Scientist: The target is phenolic acid decarboxylase from Nocardia. Its site combines strands rich in aromatic and aliphatic residues with neighboring loops and helices.

The target sequence is: MVTSQFATQLPQDNQDLSGLLGQHLIYTYSNGWRYELYIKNSNHVEYRVHASVKDVNPLAGRWVKDQKAVIARLGNGMYSIAWNEPTGTCVNLVMDTEQRWVHFTGFLAKWVSDHPELTVVFQNEHLAEIQALRDAGPIAPQVQADLFGTISFAEYSGTDNEQVIASPPGDVPDGFLDRTN

The starting minibinder, 73 residues long, is: SKKPLYVLLYPVSERDLDQQKDQILEHLKDRISKEKYEELRSQLKKAKNSDDIVEVLLDIFGEDVVIVFYPMG

How do they meet?

Colleague: The binder's tail, F69 to G73, lies against the target's strands, while binder Y6 and L8 touch target P116. All structures and binding effects here are computed estimates, untested by experiment. Each variant is compared with the template, the best design so far.

Scientist: How would you rate E55D?

Colleague: Neutral for binding, the predictions say. In the binder's third helix, E55 has no stable partner, whereas D55 forms a salt bridge with target K54. That brings no clear advantage, so E55 stays.

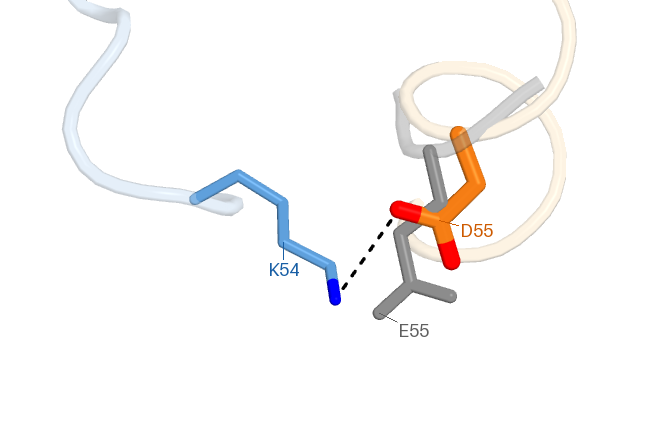
E55D beside target K54, with the old side chain gray, the new one orange and target residues blue. Only one of the repeated predictions is pictured each time, with dashes for its possible hydrogen bonds; some don't hold up in repeat predictions, and the text doesn't count them.

Scientist: How is binding affected by Q19E/F69I?

Colleague: Positively, as modeled, and this becomes the template. In the first helix, binder residue 19 loses its faint contact with target V143 and Q144. On the second strand, I69 gives up target V56 but keeps W33 and the backbone hydrogen bond to N57. Binder P11 gains target Y29 and Y35, and binder S13 pairs backbones with target D146. The smaller isoleucine may improve seating, but neither mutation is isolated.

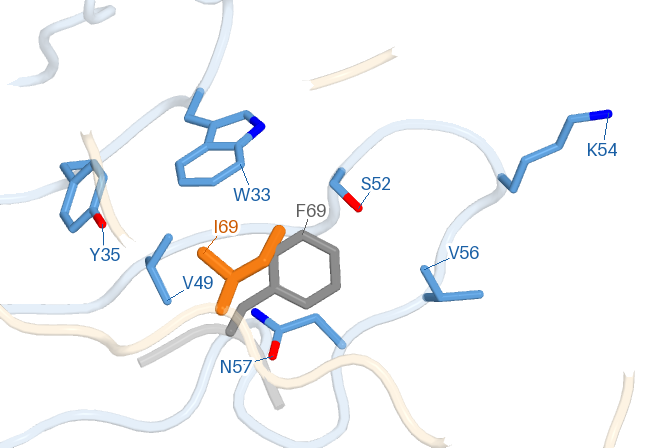
F69I with target W33, V56 and N57.

Scientist: Does the binder bind better with D51W/I67L?

Colleague: No, it is predicted to bind worse. Binder D51, in the third helix, only grazes target N31 and V53; tryptophan rests against both and S52, and hydrogen-bonds to N31's backbone. On the second strand, L67 trades packing against target V56 for a backbone hydrogen bond. Either mutation could be responsible, and both are dropped.

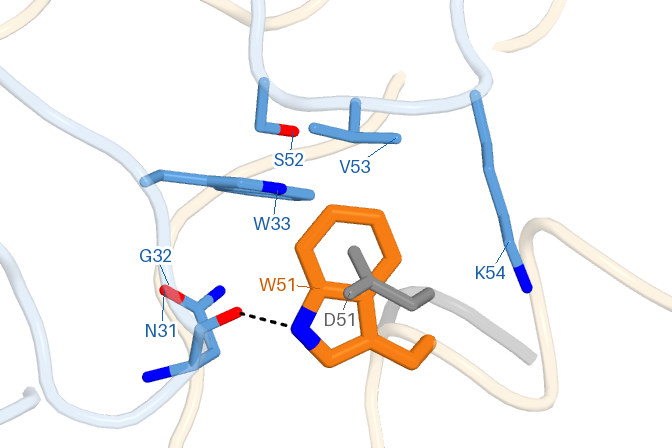
D51W with target N31, S52 and V53.

Scientist: Rate S50V as a change to binding.

Colleague: Harmful, by prediction. Both side chains touch target N31 and W33 from the third helix, but valine cannot make serine's hydrogen bond to N31. Binder P11 also loses target Y29 and Y35, so the hydroxyl may help position the binder. S50 stays.

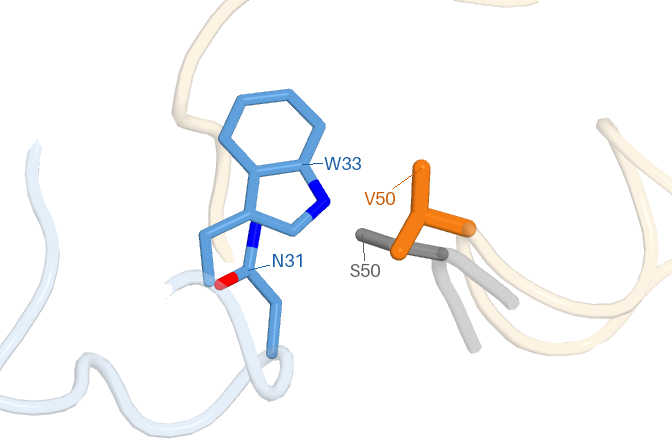
S50V with target N31 and W33.

Scientist: What does S50P/G73N do to binding?

Colleague: It weakens it greatly in the prediction. Proline also forfeits the bond to target N31, along with the W33 contact. At the binder's tip, glycine bonds to target Y27 and Y29 through its backbone, while asparagine puts a side chain among Y27, Y35, Y47, W83 and L93. Crowding is plausible, though the two effects can't be separated. Neither is kept.

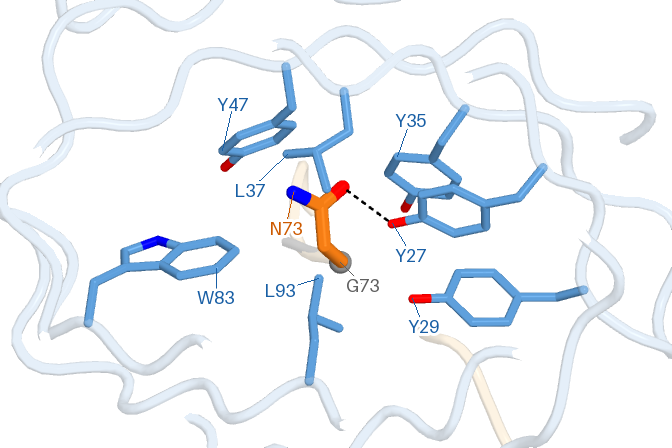
G73N with target Y27, Y29, Y35, Y47, W83 and L93.

Scientist: Is binding better with I69W?

Colleague: No, it is expected to be far worse. Tryptophan keeps target W33 and N57 and adds a hydrogen bond to D55, yet binder P11 loses target Y29 and Y35. The large ring may shift how the binder sits, so the template is unchanged.

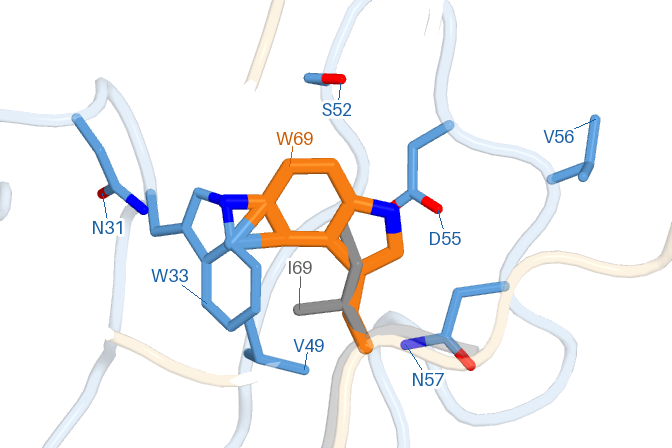
I69W with target W33, D55 and N57.

Scientist: How does I69L rate?

Colleague: Harmful, as computed. Leucine retains isoleucine's contacts with target W33 and N57 and adds S52, so the contacts don't explain it. Isoleucine, which stays, may suit the strand better because it branches close to the backbone.

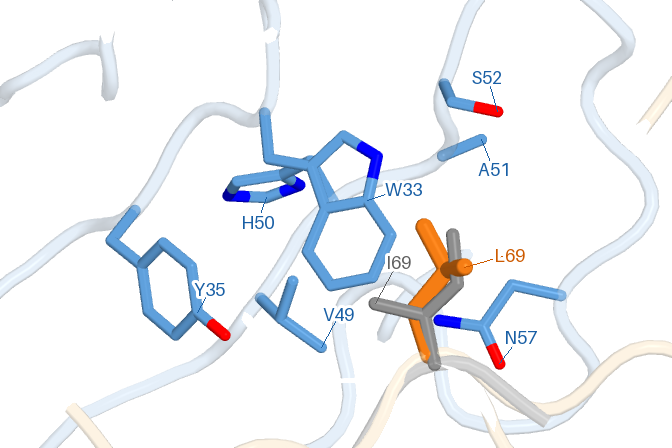
I69L with target W33, S52 and N57.

Scientist: How does R15K affect binding?

Colleague: Hardly at all, in the model. Either positive side chain forms a salt bridge from this binder loop to target D146, which probably makes them interchangeable. R15 remains.

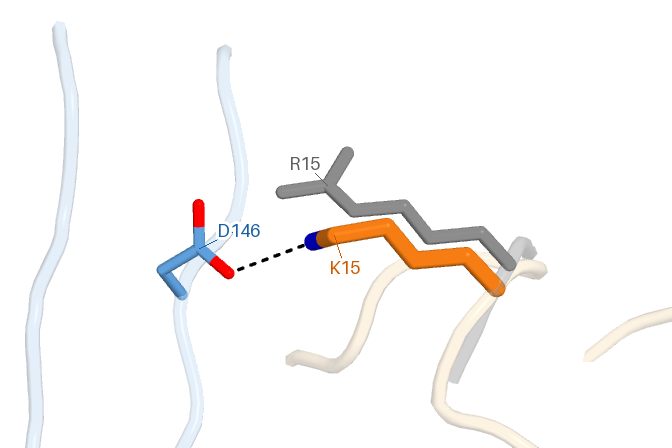
R15K with target D146.

Scientist: Does G73R make the binder bind better?

Colleague: No, predicted binding is worse. The terminal residue loses its backbone hydrogen bonds to target Y27 and Y29 and lies against T87, T119 and Q123 instead. Arginine seems too large for the place glycine occupies, and the template keeps G73.

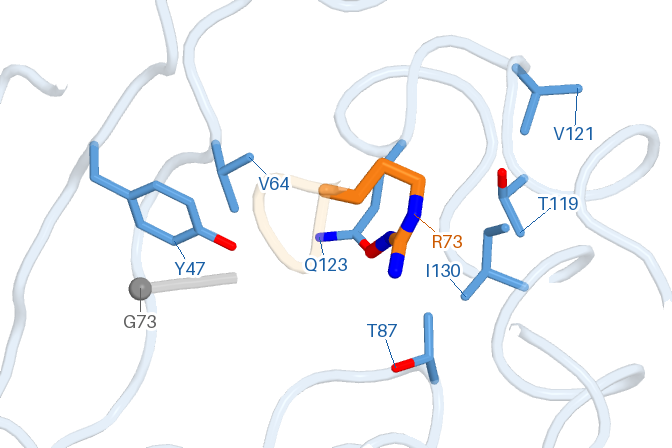
G73R, with the old binder laid onto the new pose, near target T87, T119 and Q123.

Scientist: What is your rating of E19Q/D51E?

Colleague: Beneficial, according to the predictions, and both carry forward. Binder residue 19 returns to glutamine and just brushes target Q144. Where D51 made only glancing contact, E51 hydrogen-bonds to target W33 and the backbone of V53 and K54, and leans on V53. Glutamate's extra reach is the likelier cause, though it isn't tested alone.

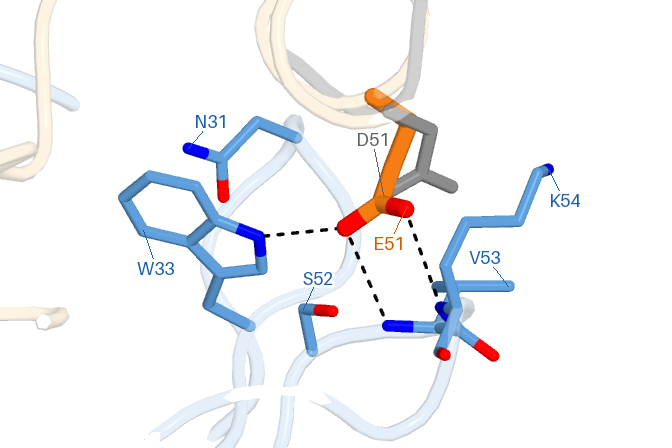
D51E with target W33, V53 and K54.

Scientist: How does binding respond to Y70S?

Colleague: Positively, in the model, making this the template. In the binder's tail, tyrosine hydrogen-bonds to target E85 and T87 and touches V112 and T119. Serine gives those up, keeping the backbone bond to target Y35. Meanwhile binder M72 gains a backbone bond to target E85, binder P71 meets target Y47, and binder L8 reaches target L108. Removing the ring may let its neighbors settle in.

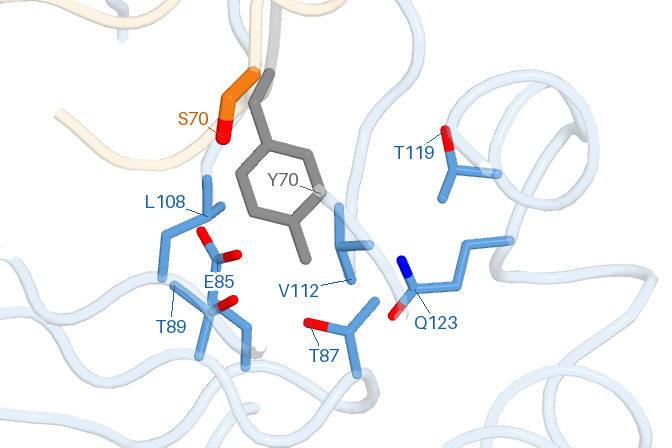
Y70S with target E85, T87, L108, V112 and T119.

Scientist: Is the target bound better with S70L?

Colleague: No, worse, by prediction. Leucine keeps the backbone bond to target Y35 and touches L108, but binder L8 loses that same L108, and binder M72 loses its backbone bond to Y35. As with tyrosine, bulk here appears to compete with other binder residues. S70 stays.

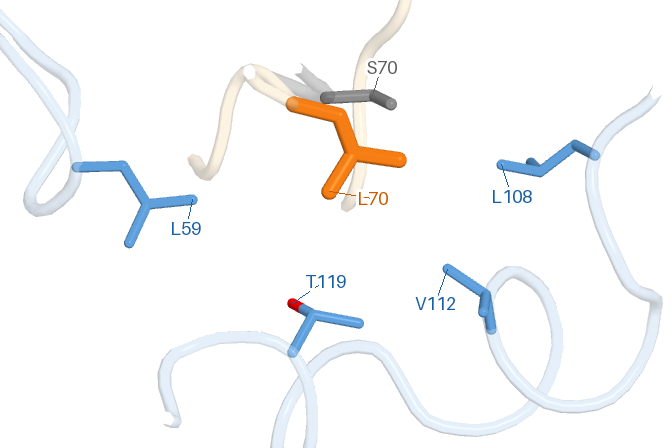
S70L with target L59, L108, V112 and T119.

Scientist: Rate E51I/M72V for me.

Colleague: Harmful to modeled binding. Isoleucine cannot make glutamate's hydrogen bonds to target W33, V53 and K54, and merely skims N31. In the tail, methionine spans target T89, V91, F104 and G106 through L108. Of these, valine keeps only V91; it touches Y47 and E85 but loses the backbone bond to E85. Either loss could matter, and neither mutation is retained.

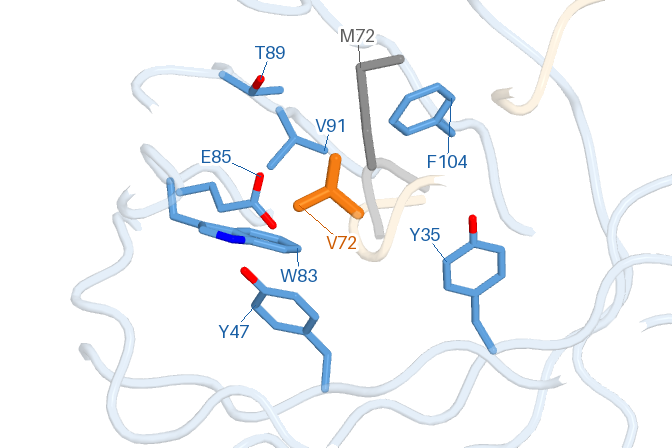
M72V with target Y47, E85, T89, V91 and F104.

Scientist: How is binding affected by R15K/S50I?

Colleague: Very negatively, as predicted, so both are dropped. K15 preserves the salt bridge to target D146. I50 still touches target W33 but loses N31 and its hydrogen bond, and binder P11 again parts from target Y29 and Y35. Since R15K alone is neutral on an earlier template, S50I is the probable cause.

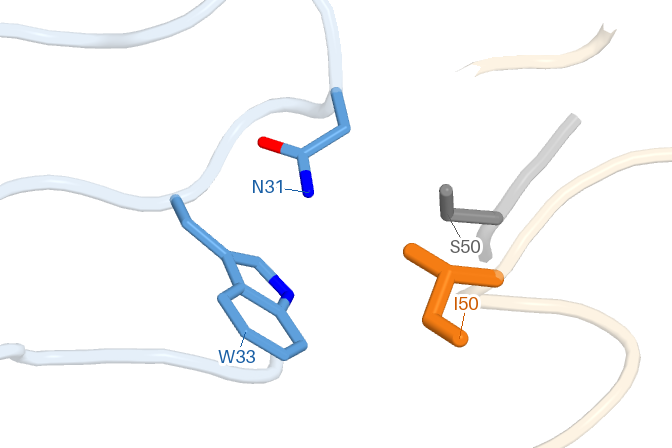
S50I with target N31 and W33.

Scientist: Does binding improve with Q23L?

Colleague: No, it is computed to be about the same. Both side chains touch target V143 from the first helix, and although binder L8 picks up target S113, the added hydrophobicity seems to offer little. Q23 stays.

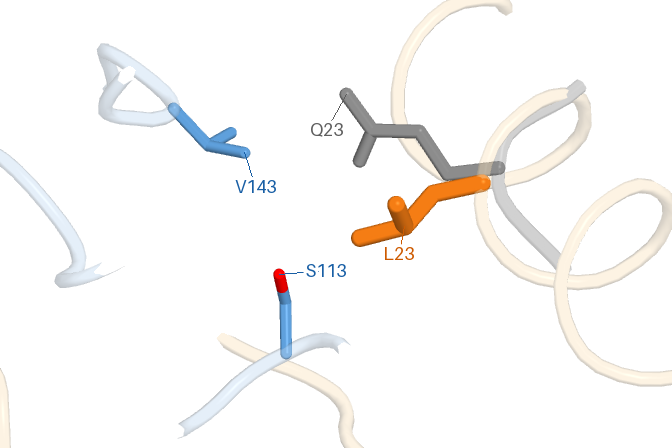
Q23L with target S113 and V143.

Scientist: Which design is best overall?

Colleague: The one carrying D51E/F69I/Y70S. It is predicted to bind far better than the start, with a confidently modeled interface.

Its sequence is: SKKPLYVLLYPVSERDLDQQKDQILEHLKDRISKEKYEELRSQLKKAKNSEDIVEVLLDIFGEDVVIVISPMG

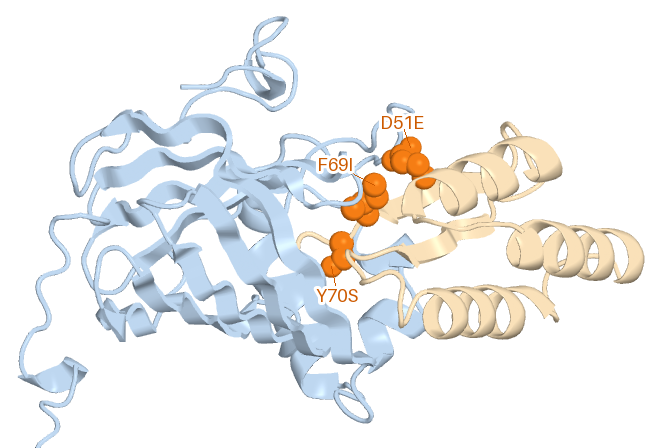
The whole final complex, with the target pale blue, the binder pale orange and the side chains that differ from the start as orange spheres.

Scientist: So what does this target want from a binder?

Colleague: The predictions favor a closely fitted tail: isoleucine at binder position 69 against target W33 and N57, a small serine at 70, and glycine at 73, with backbone hydrogen bonds along the way. Long, flexible M72 covers the strand surface around target F104, though it is never varied alone.

In the third helix, they favor polar side chains: S50 bonding to target N31, and probably E51 reaching target W33 and the nearby loop backbone. Either arginine or lysine serves at binder position 15, and the changes tried at 23 and 55 matter little.

They disfavor tryptophan or leucine at 69, bulk at 70 or 73, and nonpolar replacements at 50. Every variant that separates binder P11 from target Y35 fares worse, so weigh a mutation's new contacts against those it costs elsewhere.